Q: What surface does the binder cover on this target, a peptidase C39-like domain-containing protein?

The target sequence is MIQRHQLFRHEPHNDIFGDCHRTALGCLLDLEPWQVPHFAQLANTVPGYEWEAGQAEFLASMGLCSADVLFGGDGPIEGVFDFMQSRNPKAYYLLGGRSPRGTNHTVVCCGGGYAWDPHPDGGFLVGPLSNGFYEITFLMPLAMQLQEAA

The starting binder, a 93-residue minibinder, is QEEEDFIEFAIAFLADFLLDFFKFLAKKRKEKKDDDDDHRYTYDLAFRLRGPNGEYFEFDFAFSDDGDDEKDRDEYAREFYERFLDRIKRFFQ

Folding the sequences together gives this model.
């Protein structure tokens, strides 16, 4: 895991979409932000582009896949951290939620806590995403799945 | 065939993750029994796994975690198995 700041702040009125998610993914993969497609920008500017499919295609090119686990309901974020600490205390993962700026945001976590906020102003998360969920994203080797099939 | 292999992997990951989640909730309830806190949470879990060839697996599970529940680990496990098996049956039909 490396620490990098996102290249774009979220300015949708200027057709500039914040790149926190692709930057956080890059941090987890030891990549610079420009080495990861800006999925949000593409989804908003390229007709027919689907964020999730684009991410899956990018990850597959690196021999990886992802699993998203969404935690909804009215429980506090500490419940998510306590669970992750109990299950995967050394694993890095992405966590989606609401930033102090009121935007949907992605940060890097490890086990039961935050590890890195790609936003230069920091502050991590203050609540769930606009859809009411916290979203955990795990990265997993695609080759492990192929070996199980064989 | 690669789609079937991805889905089988997704199912194994999900079952293992949810089993761990139920164990975690049972532990949290033991810790809460010593508190005078009567707050209740609902949990709504959704799993989304997407493969490189358009493969997609999704599973949703919801329950309430109230503070008065010495019986509920087995009930949560039963609800999980029933919903999980039903989702699996629909997927492979």
């Amino acid at each position: 895991m490396i620490q990098r700041h996102q290249l774009f702040r979220h300015e949708p009125h200027n057709d500039i979409f914040g790149d926190c998610h692709r930057t956080a993914l890059g941090c987890l993969l030891d990549l610079e932000p420009w080495q990861v497609p800006h999925f949000a920008q593409l989804a908003n500017t390229v007709p027919g582009y689907e964020w999730e499919a684009g991410q899956a295609e990018f990850l597959a090119s690196m021999g990886l896949c992802s699993a998203d686990v969404l935690f909804g309901g009215d429980g506090p974020i500490e419940g998510v951290f306590d669970f992750m600490q109990s299950r995967n205390p050394k694993a890095y993962y992405l966590l989606g939620g609401r930033s102090p700026r009121g935007t949907n945001h992605t940060v890097v976590c490890c086990g039961g806590g935050y590890a890195w906020d790609p936003h230069p102003d920091g502050g991590f998360l203050v609540g769930p995403l606009s859809n009411g969920f916290y979203e955990i994203t795990f990265l997993m080797p695609l080759a492990m799945q192929l070996q199980e099939a064989a | 065939q690669e789609e079937e292999d991805f889905i089988e992997f997704a199912i194994a990951f999900l079952a293992d993750f949810l089993l761990d989640f139920f164990k975690f909730l049972a532990k949290k309830r033991k810790e809460k029994k010593d508190d005078d806190d009567d707050h209740r949470y609902t949990y709504d879990l959704a799993f989304r796994l997407r493969g490189p060839n358009g493969e997609y697996f999704e599973f949703d599970f919801a329950f309430s975690d109230d503070g008065d529940d010495e019986k509920d680990r087995d009930e949560y496990a039963r609800e999980f198995y029933e919903r999980f098996l039903d989702r699996i049956k629909r997927f492979f039909q």

A: It covers an exposed strand edge and the largely hydrophobic patch beside it. The binder's first strand pairs with the target's backbone around Asp68 to Gly72. Its first helix lies across the target's Ala67, Val69, Phe71, Phe138 and Met140, and against a target helix carrying Asp82, Phe83 and Arg87. Every structure and outcome here is a computed prediction, not a laboratory measurement.

Q: What does Leu45→Ser do in the binder's first strand?

A: It is predicted to weaken binding. Leu45 rests against the target's Phe71, and with serine the binder has no reliable placement. A small polar side chain probably leaves that ring poorly covered. The starting design remains the running best.

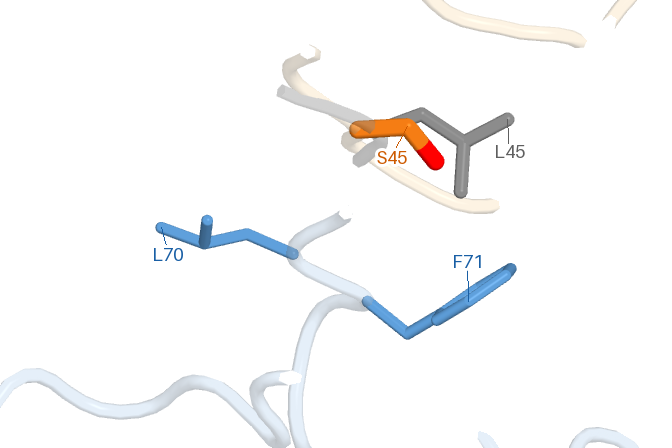
Leu45→Ser beside the target's Leu70 and Phe71, with the old side chain gray, the new one orange and target residues blue. Here and below, any dashes link polar atoms that lie close in one sampled model; the text counts only contacts that most of the models share.

Q: And Phe21→Val, in the binder's first helix?

A: Weaker binding is predicted, so the mutation is dropped. Phe21 touches the target's Phe71 and Phe83, while the valine variant cannot be positioned with confidence. Valine may be too short to reach those rings, and its branching suits a helix poorly.

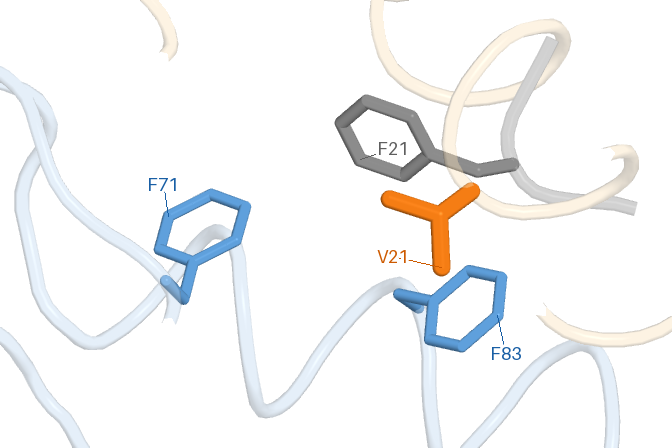
Phe21→Val with the target's Phe71 and Phe83.

Q: What about Phe24→Ile, one turn along?

A: This is also predicted to weaken binding and is set aside. Phe24 lies against the target's Asp82 and Phe83; with isoleucine, no dependable pose emerges. Hydrophobicity alone seems insufficient, perhaps because a broad ring covers this helix surface better.

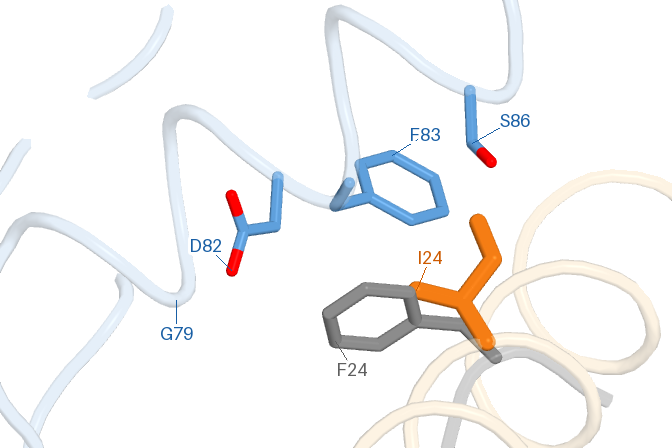
Phe24→Ile near the target's Gly79, Asp82, Phe83 and Ser86.

Q: How does Ala46→Ile fare in the binder's strand?

A: It is predicted to strengthen binding and becomes the running best. Ala46 offers only a backbone hydrogen bond to the target's Leu70. Isoleucine keeps that bond and adds packing against the target's Leu70 and Phe133, and the binder's Arg48 now touches Leu70 too. A branched hydrophobic residue suits a strand and plausibly fills space that alanine leaves empty.

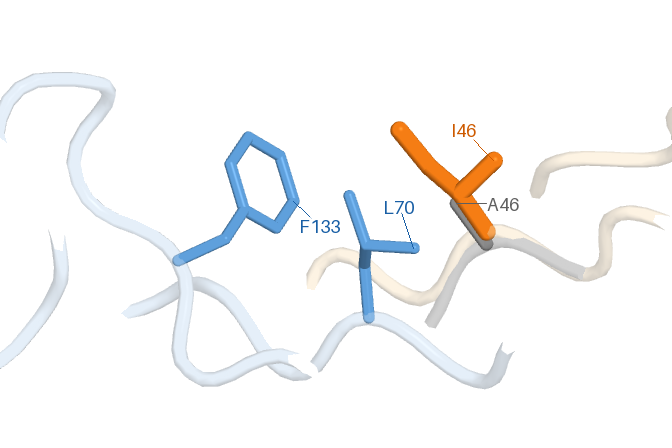
Ala46→Ile with the target's Leu70 and Phe133.

Q: What happens with Ile7→Ala/Phe17→Ala/Asp20→Ser in the helix?

A: Predicted binding weakens, and none is kept. The binder's Phe17 nestles among the target's Val69, Phe71, Phe83, Arg87 and Phe138, whereas alanine reaches only Phe83. Ser20 gives up aspartate's salt bridge to Arg87 and just grazes the target's Ser86, and the binder shifts. Position 7 has no lasting target contact either way. Losing the ring and the charge could both matter, but their effects cannot be separated.

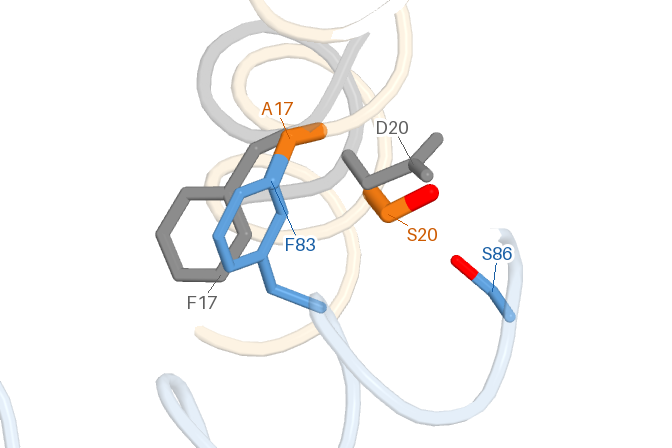
Phe17→Ala/Asp20→Ser near the target's Phe83 and Ser86, with the old binder overlaid on the new pose.

Q: And Ala10→Val, in the same helix?

A: The prediction is stronger binding, so Val10 joins Ile46 in the running best. Neither alanine nor valine steadily touches the target, so contacts do not explain the gain. Better packing within the binder is one possibility.

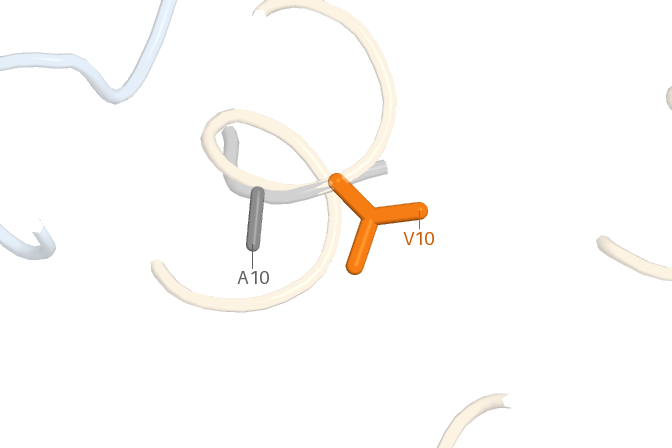
Ala10→Val, with the old binder overlaid on the new pose and no target residue near enough to draw.

Q: What comes of Lys28→Phe, farther along the helix?

A: It is predicted to weaken binding sharply and is discarded. The binder's Lys28 forms a salt bridge with the target's Asp82, and the phenylalanine variant has no trustworthy pose. An uncharged ring cannot make that pairing and is probably a poor neighbor for the carboxylate.

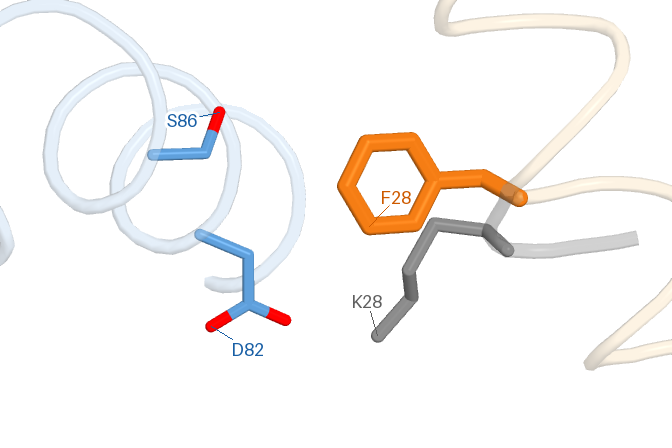
Lys28→Phe near the target's Asp82 and Ser86, with the variant overlaid on the earlier design's pose.

Q: What about Leu49→Met in the binder's strand?

A: Binding is expected to weaken, so leucine stays. Leu49 contacts the target's Ala67, while methionine reaches Met140 instead. The binder's Phe47 also moves from the target's Val69 to Ala67. The longer, more flexible side chain may unsettle the packing along the paired strands.

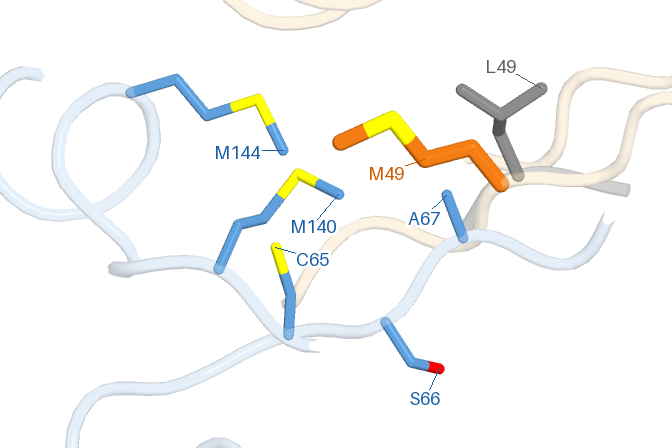
Leu49→Met with the target's Cys65, Ser66, Ala67, Met140 and Met144.

Q: How does Phe9→Tyr do, early in the helix?

A: The mutation is predicted to weaken binding and is not kept. The binder's Phe9 touches the target's Met140 and Gln145; tyrosine retains only Met140. Its hydroxyl finds no hydrogen-bond partner on the target and may displace the ring.

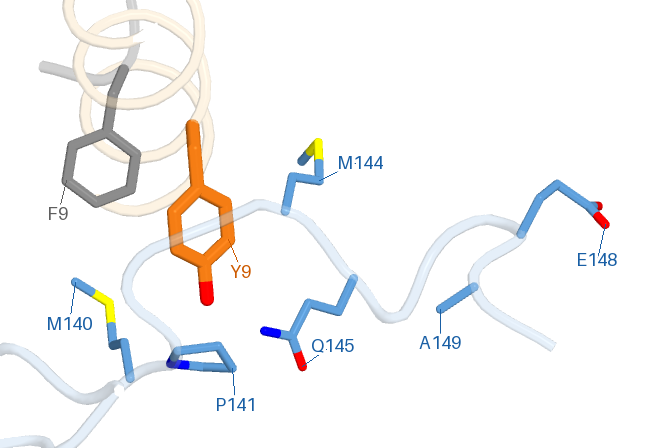
Phe9→Tyr near the target's Met140, Met144 and Gln145.

Q: And Phe13→Tyr/Phe47→Leu/Pro52→Ala, spanning the binder's helix, strand and a loop?

A: Together they are predicted to weaken binding greatly, leaving the running best unchanged. Phe13 sits against the target's Ala67, Val69 and Phe138, but tyrosine touches only Met140. Leu47 and Ala52 preserve contact with the target's Val69 and Leu142, respectively, while the binder's Ile46 loses its packing against Leu70. A hydroxyl in a nonpolar patch is a plausible cause, though it is not isolated.

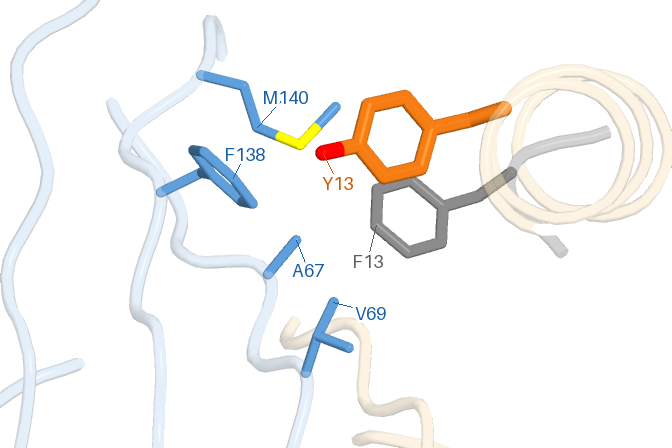
Phe13→Tyr with the target's Ala67, Val69, Phe138 and Met140.

Q: What does Phe9→Trp/Phe24→Tyr/Asp44→Glu give?

A: Much weaker predicted binding, so all are dropped. Trp9 keeps the target's Met140 but trades Gln145 for Ala67. Tyr24 keeps the target's Asp82 but trades Phe83 for Gly79. In the binder's strand, Glu44 retains the backbone hydrogen bond to the target's Gly72 and the contact with Phe133, yet no longer packs against Gly72. Each larger side chain may disturb a close fit; none can be singled out.

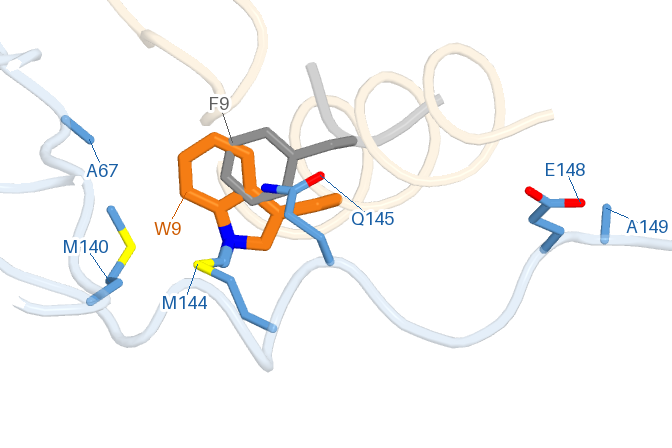
Phe9→Trp near the target's Ala67, Met140, Met144 and Gln145.

Q: What about Phe24→Trp/Lys27→Arg/Asn53→Lys?

A: This variant is predicted to strengthen binding and takes over as the running best. Trp24 keeps phenylalanine's contacts with the target's Asp82 and Phe83, adds Gly79, and hydrogen-bonds to Asp82. The binder's Arg27 hydrogen-bonds to the target's Ser86, where lysine makes no steady contact. Loop position 53 stays clear of the target, and the binder's Phe21 loses touch with Phe71. Tryptophan's broad ring and NH donor seem suited to this partly polar surface, but credit belongs to the set.

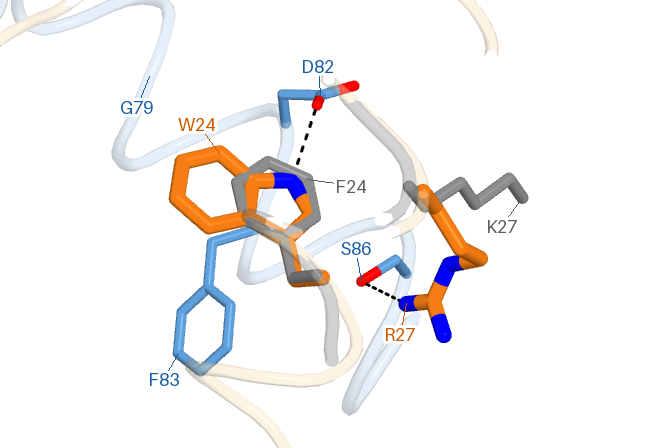
Phe24→Trp/Lys27→Arg with the target's Gly79, Asp82, Phe83 and Ser86.

Q: And Asp5→Arg/Phe13→Leu/Phe17→His, all in the helix?

A: A large weakening of binding is predicted, and they are rejected. The binder's Asp5 contacts the target's Leu146 and Ala149, while arginine only brushes Met144. Leu13 holds the target's Phe138 but loses Ala67, Val69 and Met140. His17 keeps Phe83 and Arg87 and hydrogen-bonds to the target's Asn88, but leaves Val69, Phe71 and Phe138. The binder shifts, possibly because the hydrophobic patch is less well filled.

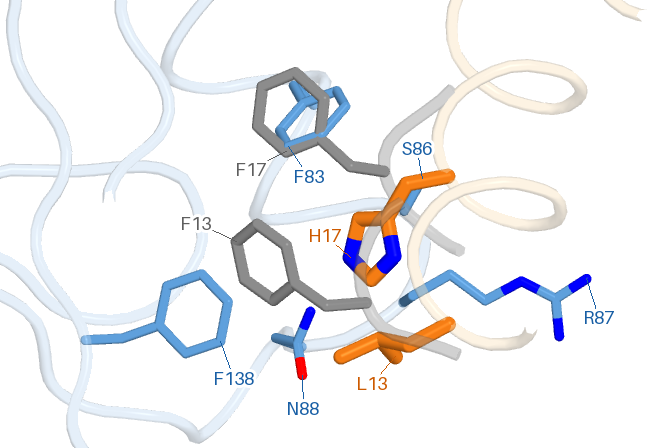
Phe13→Leu/Phe17→His near the target's Phe83, Arg87, Asn88 and Phe138, with the old binder overlaid on the new pose.

Q: How does Asp44→Lys/Arg50→Thr/Gly67→Phe fare?

A: It is predicted to weaken binding substantially and goes no further. Lys44 retains aspartate's contacts with the target's Gly72 and Phe133. Thr50 keeps a backbone hydrogen bond to the target's Gln145 but loses arginine's packing against Glu52 and Ala56. The binder's Thr42 also loses a hydrogen bond to the target's Asp74. Binder position 67 makes no regular target contact, though replacing a loop glycine could strain the fold. The contacts only partly explain so large a drop.

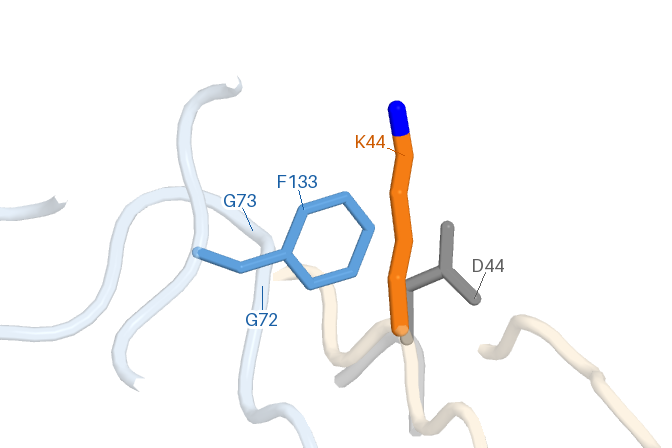
Asp44→Lys beside the target's Gly72, Gly73 and Phe133.

Q: What does Phe17→Glu do by itself?

A: Predicted binding weakens severely, so phenylalanine stays. Glutamate still touches the target's Phe83 and Arg87 and hydrogen-bonds to Ser86 and Asn88, but abandons Val69, Phe71 and Phe138 as the binder shifts. Like the alanine and histidine variants, this suggests the position needs a large nonpolar side chain, for which new hydrogen bonds do not compensate.

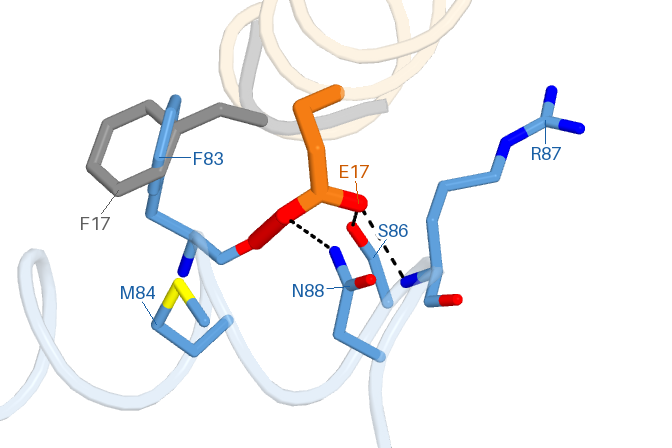
Phe17→Glu near the target's Phe83, Ser86, Arg87 and Asn88, with the old binder overlaid on the new pose.

Q: And Glu3→Tyr, at the start of the helix?

A: It is predicted to weaken binding markedly and is left out. Neither residue has a stable target contact. Elsewhere, the binder's Arg27 and Arg50 lose their hydrogen bonds to the target's Ser86 and Gln145. The contacts do not reveal why, although glutamate often stabilizes the beginning of a helix.

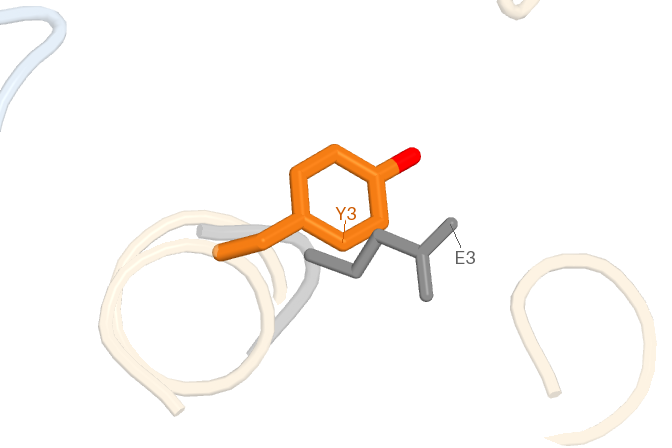
Glu3→Tyr, with the old binder overlaid on the new pose and no target residue near enough to draw.

Q: What about Leu14→Phe in the same helix?

A: The variant is expected to weaken binding, so Leu14 remains. Leucine has no persistent target contact, while phenylalanine reaches the target's Ala67 and Val69. However, the binder's Phe13 loses Val69 and its Phe9 loses Gln145. The added ring may compete for surface that is already covered.

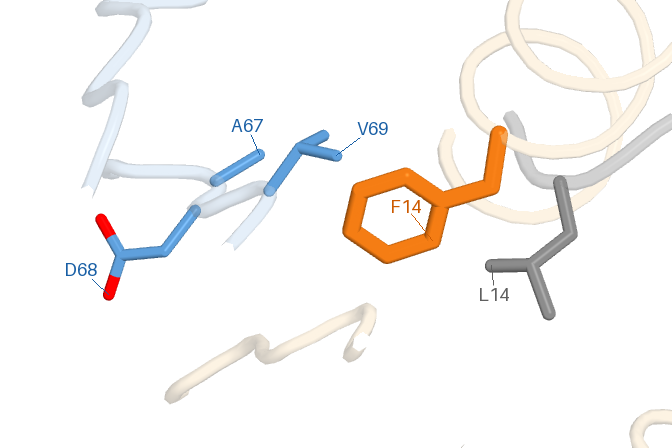
Leu14→Phe with the target's Ala67, Asp68 and Val69.

Q: And Phe13→Ala/Phe21→Leu/Leu49→Tyr?

A: These are predicted to weaken binding considerably and are not carried forward. Ala13 gives up the target's Ala67, Val69, Phe138 and Met140, merely skimming Arg87. Leu21 keeps the target's Phe83 and adds Val80. Tyr49 leaves Ala67 and only grazes the target's Cys65, Ser66 and Gln145. The binder shifts, perhaps from a cavity at position 13 combined with excess bulk at 49.

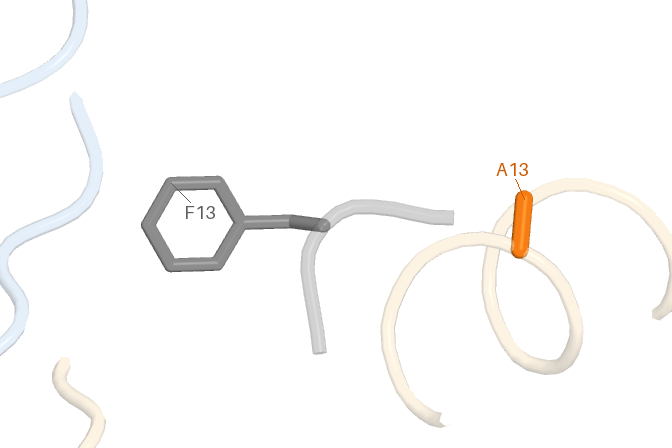
Phe13→Ala, with the old binder overlaid on the new pose and no target residue near enough to draw.

Q: Which design is best overall?

A: The one carrying Ala10→Val/Phe24→Trp/Lys27→Arg/Ala46→Ile/Asn53→Lys. It is predicted to bind far more strongly than the start, with a confidently modelled interface.

Its sequence is QEEEDFIEFVIAFLADFLLDFFKWLARKRKEKKDDDDDHRYTYDLIFRLRGPKGEYFEFDFAFSDDGDDEKDRDEYAREFYERFLDRIKRFFQ

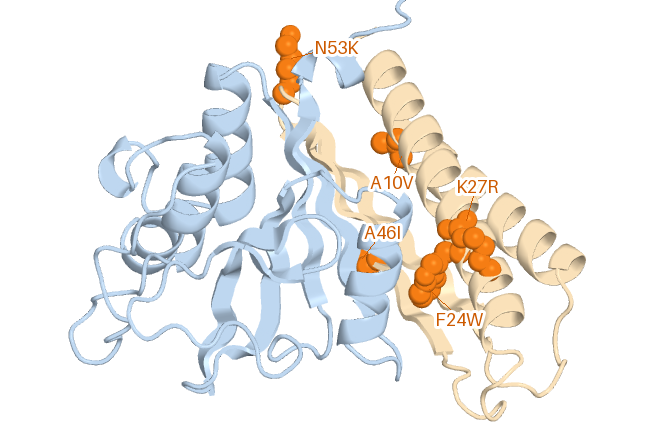
The final complex, with the target pale blue, the binder pale orange and side chains that differ from the start as orange spheres.

Q: What does this target want from a binder?

A: The predictions favor a strand paired with the target's exposed edge through binder positions 42, 44, 46 and 48. Its side chains should cover the neighboring hydrophobic surface: Leu45 on the target's Phe71, Ile46 on Leu70 and Phe133, and Leu49 on Ala67.

On the binder's helix, they favor phenylalanine at 9, 13, 17 and 21, with Phe17 best supported as an anchor. At the polar rim, Asp20 pairs with the target's Arg87, and Trp24 and Arg27, favored as part of a set, hydrogen-bond to Asp82 and Ser86. Away from the target, Glu3 and Val10 are preferred for reasons the contacts leave open.

The predictions argue against small or polar residues in the hydrophobic center, extra bulk at 9, 14 or 49, and a ring in place of Lys28, even though its salt bridge is absent from the final model. A new contact seems to help only when the packing around it largely survives.